Scientist: The target is a bacterial YlbF family regulator, possibly one domain of it. Its sequence: MSEVERLTDELCRAIRTSREYAEYKEAYKILEQYPGLLRETNELRRQNFELQNSEDSDGMFDRVETFRKNYAELRKHQEVSDFLQAELCLARMVQSIGNAVTGCLDMNVDFLD

The starting nanobody, numbered sequentially along the chain: QVQLQESGGGLVQAGGSLRLSCAASGRTFGINIMAWFRQTPGKEREFVAAITMGSGITLYADSVKGRLTISRGNAKNTVSLQMNVLKPDDTAVYYCAAIFLRPDDGDDYWGQGTQVTVSS

Modelled complex:
């Protein structure tokens, strides 16, 4: 196992034992006790993913507006708010790690022009 | 918690061009759309253009289609607005906005604005 592979394994262990991941798991466990809210929350999460990754421009602004209204309404439930916040905090941590990894090299990328 | 910095405004003669830029800094994770709005003297702020930061889907106001082009910049969380064939009616303060799909409680994020003046 290379040194890079070893340190990658250690990083993954640190993430799995992080406060962010623990809070995410606990918030999800609580939300699971409310199947209706869980279903609505998962639909919201699916829509968020689709809006971020869609190449379909038809009605995009209206879909974003509708999503933002639905998000605000669903967040009025404390269990949903806690879960979505925990998910966001975990996602921020993972993004920060990804940025550090991709940004640590001084690579010439002129070929991508 | 998000700061938006516009640049590139100024005075230009009709028919000329300007390129505006906007960079977001601070707690930028989750910015999904960046947009340009403008406000003319004595009028309400109006939408100009928007772009999805992930996929690059653009949306334009009818009044600017074909003359103004929004694009993502080379740096993360930056956008530009290429403004061609400028008219005196394009004179306005241009504001950059950052739009989250999942906003925190409160506010849309706006820059301070940059003045564009088109003389006849």
């Amino acid at each position: 196992m290379s040194e890079v592979e070893r340190l990658t394994d250690e990083l993954c262990r640190a993430i799995r034992t992080s406060r962010e991941y623990a809070e995410y798991k606990e918030a999800y466990k609580i939300l699971e006790q409310y199947p209706g809210l869980l279903r609505e929350t998962n639909e919201l999460r699916r829509q968020n993913f689709e809006l971020q990754n869609s190449e379909d421009s038809d009605g995009m602004f209206d879909r974003v507006e509708t999503f933002r209204k639905n998000y605000a309404e669903l967040r009025k439930h404390q269990e949903v708010s806690d879960f979505l916040q925990a998910e966001l905090c975990l996602a921020r941590m993972v993004q920060s790690i990804g940025n550090a990894v991709t940004g640590c090299l001084d690579m010439n990328v002129d070929f991508l022009d | 918690q998000v700061q938006l910095q516009e640049s590139g405004g100024g005075l230009v003669q009709a028919g000329g061009s300007l390129r505006l830029s906007c960079a977001a800094s601070g707690r930028t994770f989750g910015i999904n759309i960046m947009a340009w709005f403008r406000q003319t003297p004595g009028k309400e702020r109006e939408f100009v253009a928007a772009i999805t930061m992930g996929s690059g889907i653009t949306l334009y106001a009818d009044s600017v289609k074909g003359r103004l082009t929004i694009s993502r910049g080379n740096a993360k969380n930056t956008v530009s607005l290429q403004m061609n064939v400028l008219k005196p009616d394009d004179t306005a303060v241009y504001y950059c906005a950052a739009i989250f799909l999942r906003p925190d409680d409160g506010d849309d994020y706006w820059g301070q604005g940059t003045q564009v003046t088109v003389s006849s």

What is the site like?

Colleague: It is mostly helical, with some loop, and mixes hydrophobic and polar side chains. Every structure and outcome here is computed rather than measured.

Scientist: Is the first candidate, Phe29Leu with Leu59Tyr, an upgrade?

Colleague: No, it's a large predicted downgrade, with no reliable pose. In CDR1, Phe29 rests on the target's Leu88, Ala91, Arg92 and Gln95; in CDR2, Leu59 meets target Phe61. Shrinking one or enlarging the other could spoil the fit.

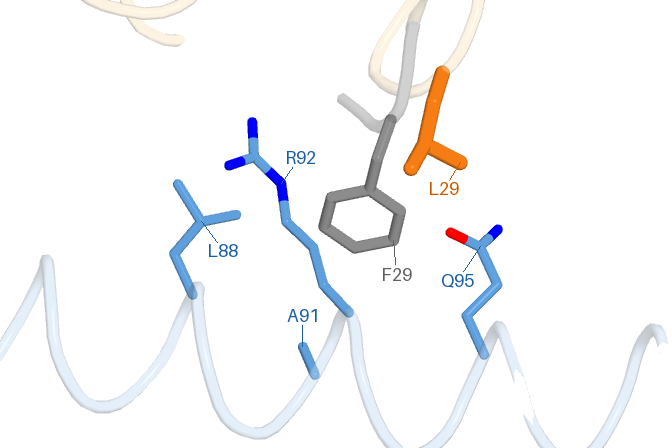
Phe29Leu by target Leu88 and Arg92, with the old side chain gray, the new orange and the target blue. Here and below, any dashes link polar atoms that lie close in one sampled model; the text goes by what most predictions agree on, which may be fewer bonds.

Scientist: Do Gly54Asn and Leu101Phe make it stick better?

Colleague: Yes, predicted binding improves, so this becomes the parent sequence. Asn54 hydrogen-bonds to the backbone of target Gln52, which glycine only grazed. In CDR3, Phe101 keeps leucine's partners, target Leu51, Gln52, Val64 and Phe67, perhaps filling that largely hydrophobic pocket better.

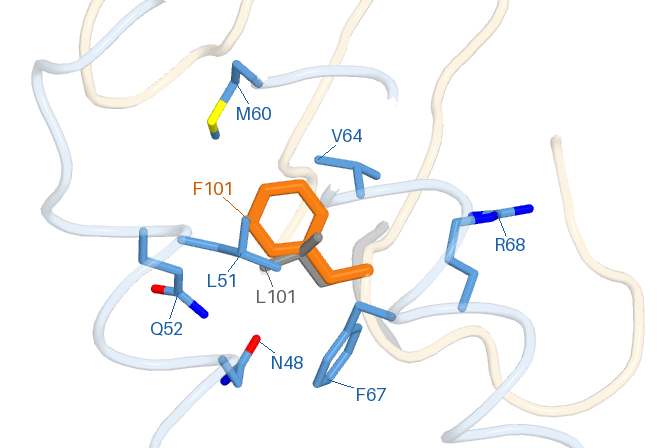
Leu101Phe among target Leu51, Gln52, Val64 and Phe67.

Scientist: True or false: Thr52Val with Leu59Gly changes little.

Colleague: False; predicted binding deteriorates sharply, and the pose is uncertain. Binder Thr52 contacts target Met60 and Phe61. Valine removes its hydroxyl, while glycine strips away Leu59's cover of Phe61.

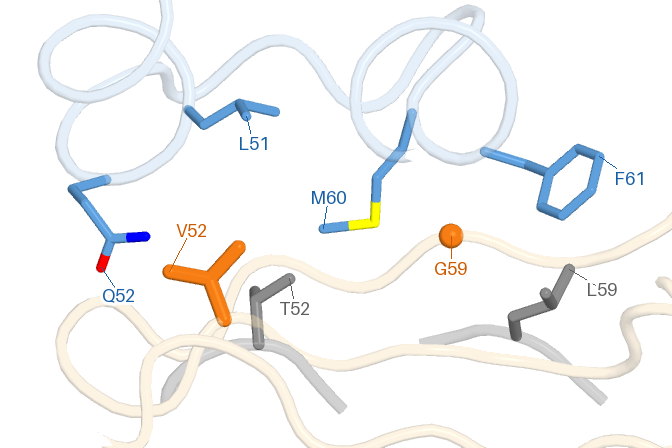
Thr52Val and Leu59Gly near target Met60 and Phe61.

Scientist: Do Asn32Ser and Asp104Gly hurt?

Colleague: Yes, modelled binding weakens. Binder Ser32 turns a glancing contact with target Gln52 into a hydrogen bond, but position 104 loses its backbone bond to target Arg75. Removing an acid near that arginine may outweigh the gain.

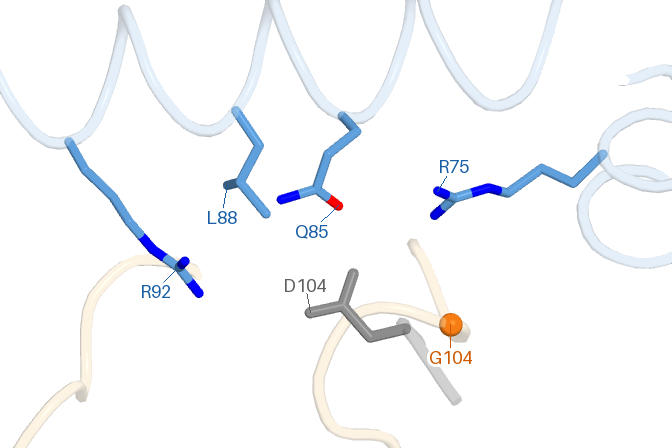
Asp104Gly near target Arg75.

Scientist: Is Asn54Ile with Ile57Asn an upgrade?

Colleague: No, it's predicted to be a sideways move, so the parent sequence stays. Ile54 trades the bond to target Gln52 for packing. Asn57 leaves target Met60 but bonds to the backbone of target Glu55 and Asp56. Gains and losses may cancel.

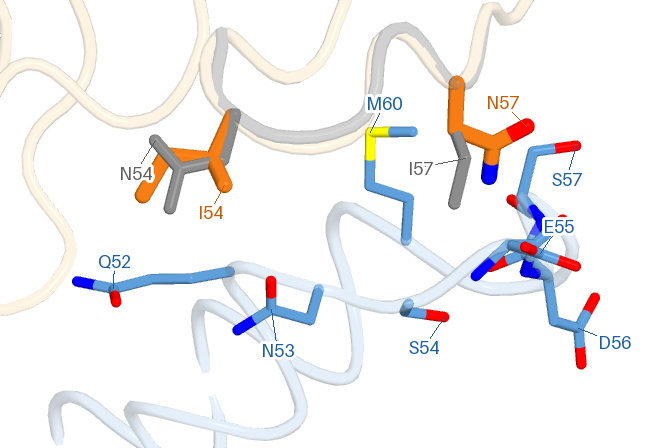
Ile57Asn and Asn54Ile by target Gln52, Glu55 and Asp56, with the old binder laid onto the new pose.

Scientist: Would Ser55Pro and Leu59Phe tighten binding?

Colleague: No, they're expected to loosen it. Proline touches target Asn53 but gives up serine's bond to the backbone of target Ser54. Phe59 leaves target Phe61 for Met60 and the polar stretch from Glu55 to Ser57, perhaps a poorer home for a ring. Binder Arg102 also loses its salt bridge to target Glu87.

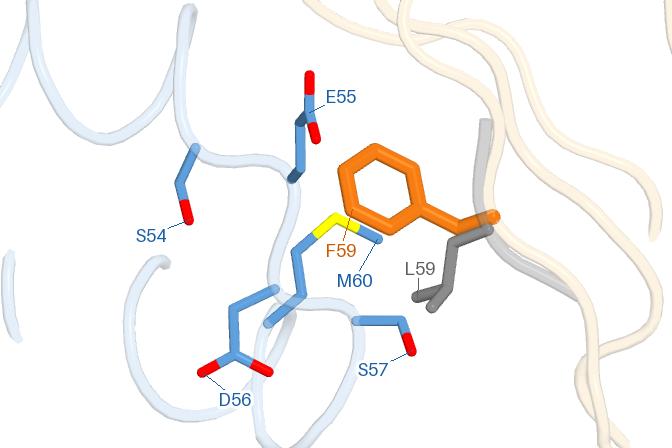
Leu59Phe by target Glu55, Ser57 and Met60, with the old binder laid onto the new pose.

Scientist: True or false: Thr58Gln with Phe101Trp makes little difference.

Colleague: False; the prediction is far worse, with no dependable pose. Binder Thr58 only brushes target Phe61, so I suspect tryptophan overfills Phe101's pocket, though the changes aren't separated.

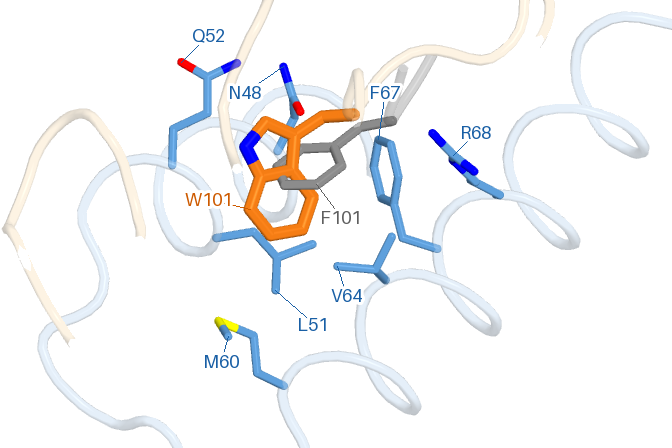
Phe101Trp among target Leu51, Val64 and Phe67.

Scientist: Is binding harmed by Ile57Pro and Asp108Asn?

Colleague: Yes, badly in the prediction, which finds no convincing pose. Binder Ile57 lies against target Glu55, Ser57 and Met60, and proline could distort CDR2 there. Neutral asparagine cannot keep Asp108's salt bridge with target Arg68.

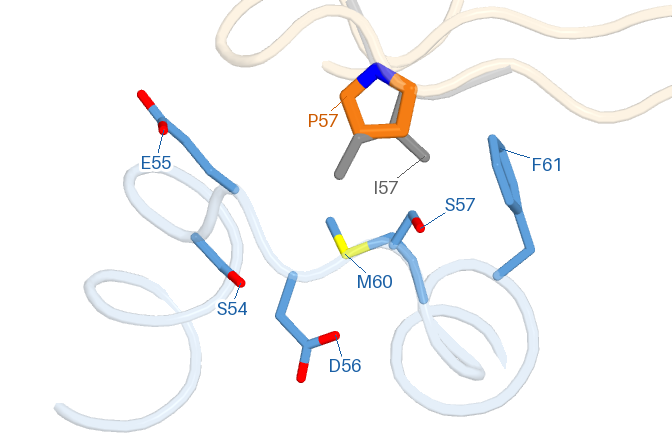
Ile57Pro by target Glu55, Ser57 and Met60, laid onto the earlier design's pose.

Scientist: Are Asn54Asp and Phe101Ser a step up?

Colleague: No, a big predicted step down, without a trustworthy pose. Aspartate lacks the amide hydrogens Asn54 can donate to target Gln52's backbone, and small, polar serine would leave Phe101's pocket mostly empty.

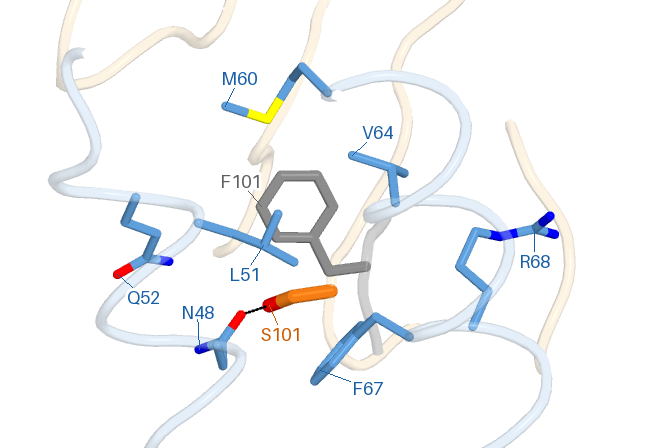
Phe101Ser among target Leu51, Val64 and Phe67.

Scientist: Does the candidate with Ile33Asn and Phe101Tyr hold on better?

Colleague: No, predicted binding is much worse and the pose is unresolved. Binder Ile33 sits against target Phe61 and Val64. Both changes put polar groups on greasy surfaces, where shedding water is probably costly.

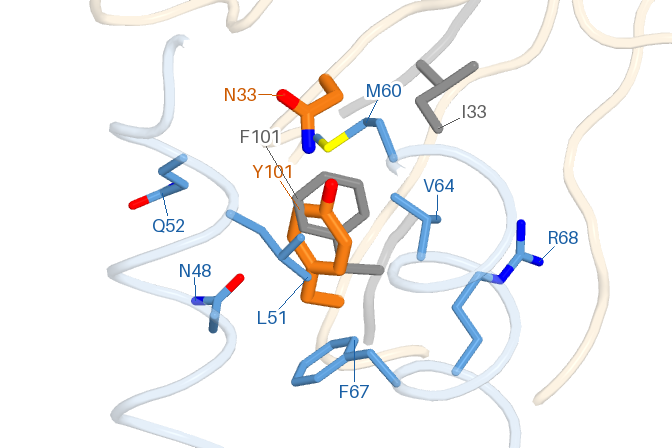
Phe101Tyr and Ile33Asn near target Met60, Val64 and Phe67.

Scientist: True or false: Leu59Asn with Pro103Gly leaves binding much the same.

Colleague: False; computed binding deteriorates. Asn59 bonds to target Ser57's backbone but abandons Phe61. Gly103 loses proline's contact with target Tyr71 and its backbone bond to Arg75, although binder Asp104 gains a salt bridge to that arginine. Uncovering Phe61 may be the cost.

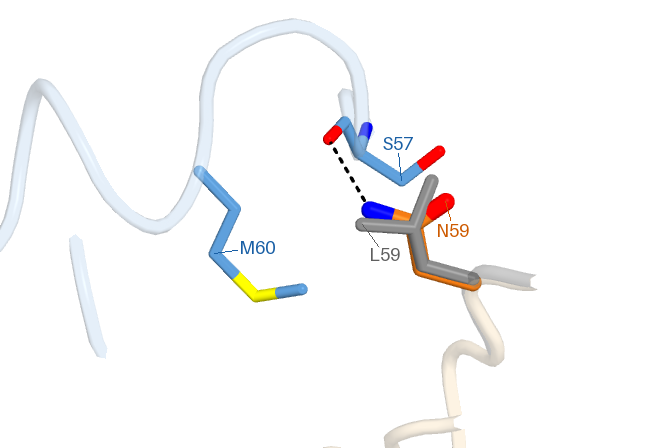
Leu59Asn by target Ser57 and Met60, with the old binder laid onto the new pose.

Scientist: Do Phe100Leu and Phe101Trp do damage?

Colleague: Yes, heavy predicted damage, leaving no credible pose. Binder Phe100 bonds to target Arg68 through its backbone, which leucine could also do. Tryptophan at 101 again looks too bulky, though Phe100's ring might support the loop.

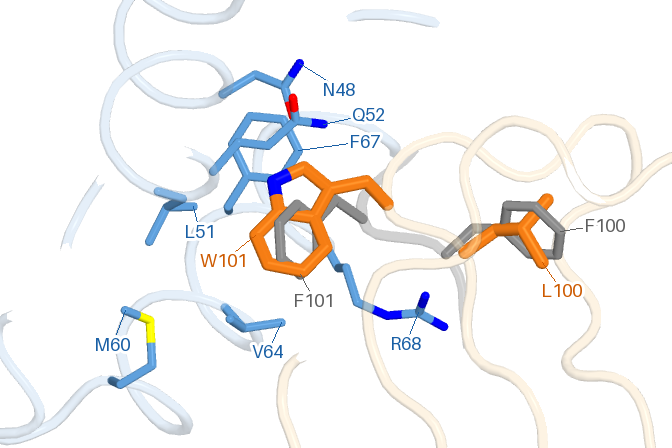
Phe101Trp and Phe100Leu near target Val64, Phe67 and Arg68.

Scientist: Is Ile57Ala with Pro103Gly an upgrade?

Colleague: Yes, a predicted upgrade, and the new parent sequence. Ala57 keeps only target Glu55, and Gly103 just skims target Tyr71 and Arg75. However, binder Asn54 and Ser55 now nestle against target Gln52 and Asn53, and binder Thr58's backbone bonds to target Ser57. Less bulk may let CDR2 settle closer, though neither change is tested alone.

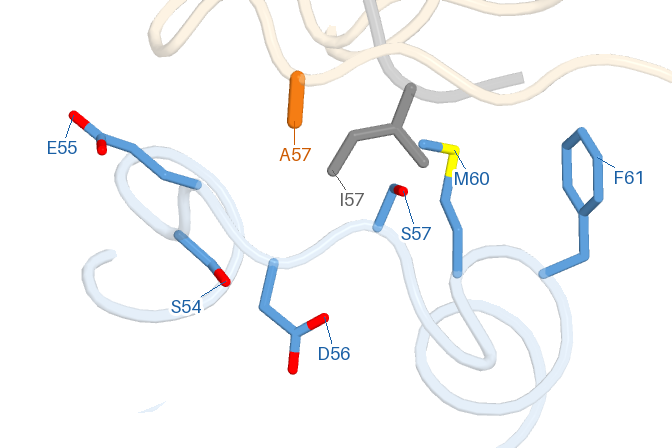
Ile57Ala by target Glu55, Ser57 and Met60.

Scientist: Do Gly103Phe and Asp108Glu strengthen the grip?

Colleague: No, the modelled grip is far weaker, and the pose is unreliable. A ring replacing glycine could crowd target Tyr71 and Arg75. Glutamate keeps Asp108's charge, but its extra length may misalign the salt bridge with target Arg68.

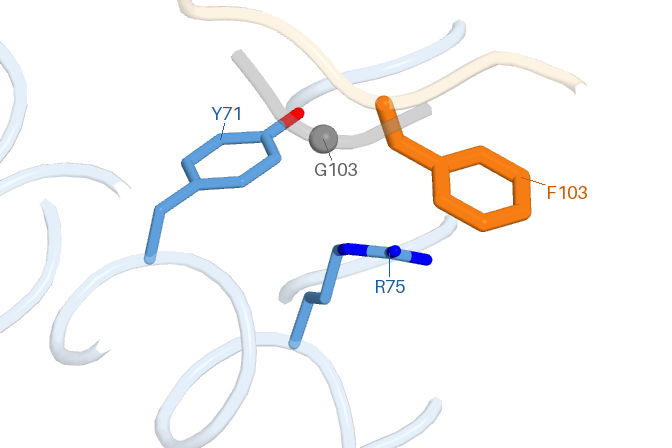
Gly103Phe by target Tyr71 and Arg75, laid onto the earlier design's pose.

Scientist: True or false: Ala57Asn with Phe101Leu hardly matters.

Colleague: False; predicted binding drops steeply. Leu101 keeps target Leu51, Val64 and Phe67 but loses Gln52. Asn57 adds a bond to target Ser54's backbone, while binder Asn54 switches its bond from target Asn53 to Gln52. A less filled pocket may contribute, but these contacts don't explain so large a drop.

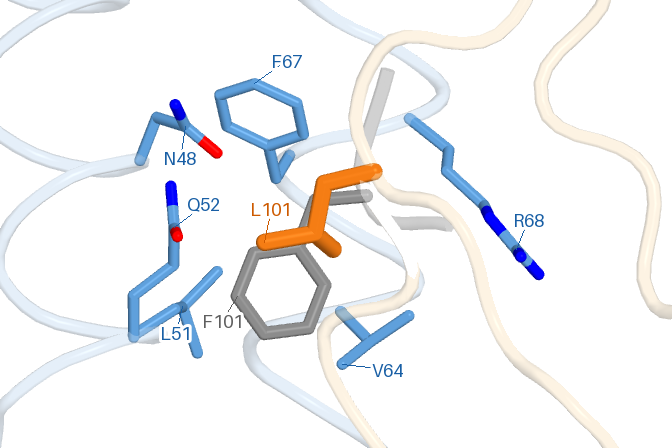
Phe101Leu among target Leu51, Gln52, Val64 and Phe67.

Scientist: Do Phe29Arg and Phe101Tyr hurt?

Colleague: Yes, they're predicted to hurt greatly. Tyr101 keeps the pocket contacts and adds a bond to target Leu51's backbone. Arg29, though, retains only target Arg92, a like charge, out of phenylalanine's partners. Losing that patch is a plausible cause, but tyrosine isn't cleared.

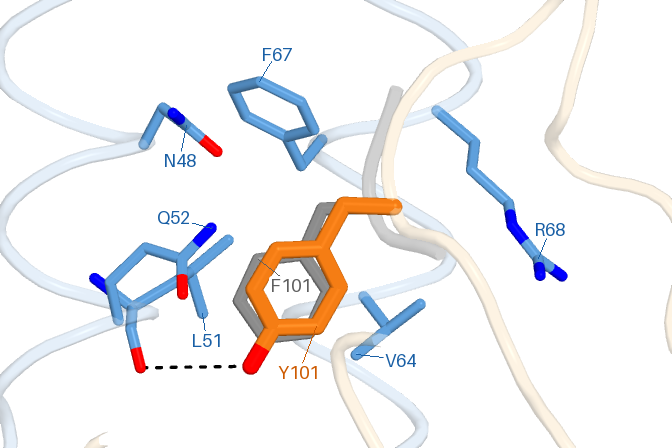
Phe101Tyr among target Leu51, Gln52, Val64 and Phe67.

Scientist: Is Thr52Ile with Arg102Met an upgrade?

Colleague: Yes, predicted binding improves, and both are kept. Binder Ile52 holds target Met60 and adds Gln52. Met102 gives up arginine's hydrogen bonds to target Tyr71 and Leu84's backbone, and lies against target Leu44, Asn48, Phe67 and Tyr71. A flexible, nonpolar chain seems suited to that mostly hydrophobic surface.

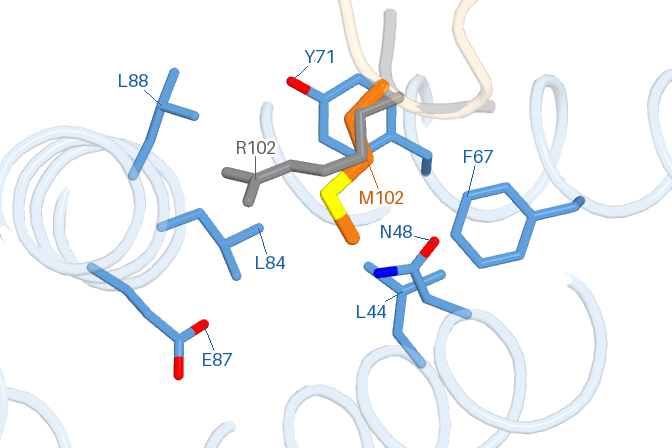
Arg102Met among target Leu44, Asn48, Phe67 and Tyr71.

Scientist: Which design is best overall?

Colleague: That last candidate, carrying Thr52Ile, Gly54Asn, Ile57Ala, Leu101Phe, Arg102Met and Pro103Gly. It is predicted to bind far better than the start, with a confident interface: QVQLQESGGGLVQAGGSLRLSCAASGRTFGINIMAWFRQTPGKEREFVAAIIMNSGATLYADSVKGRLTISRGNAKNTVSLQMNVLKPDDTAVYYCAAIFFMGDDGDDYWGQGTQVTVSS

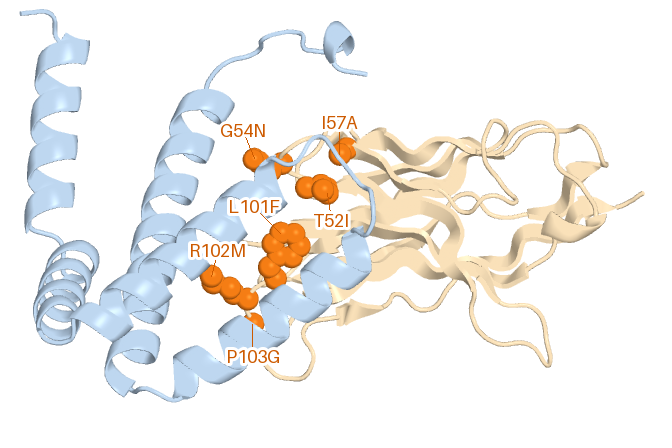
The final complex, target pale blue and binder pale orange, with changed side chains as orange spheres.

Scientist: So what does this target want?

Colleague: The predictions favor hydrophobic anchors: binder Phe101 among target Leu51, Val64 and Phe67, Met102 beside it, Phe29 on the target's Leu88 patch, and Ile33, Ile52 and Leu59 around target Met60 and Phe61. They favor polar Asn54 and Ser55 along target Gln52 to Ser54, aspartates at binder 104 and 108 facing target Arg75 and Arg68, and small residues at binder 57 and 103.

Because the changes come in pairs, individual blame is tentative. Still, the predictions argue against replacing Phe29, Leu59, Phe101 or Asp108, putting proline in CDR2, or giving up hydrophobic packing for an extra hydrogen bond.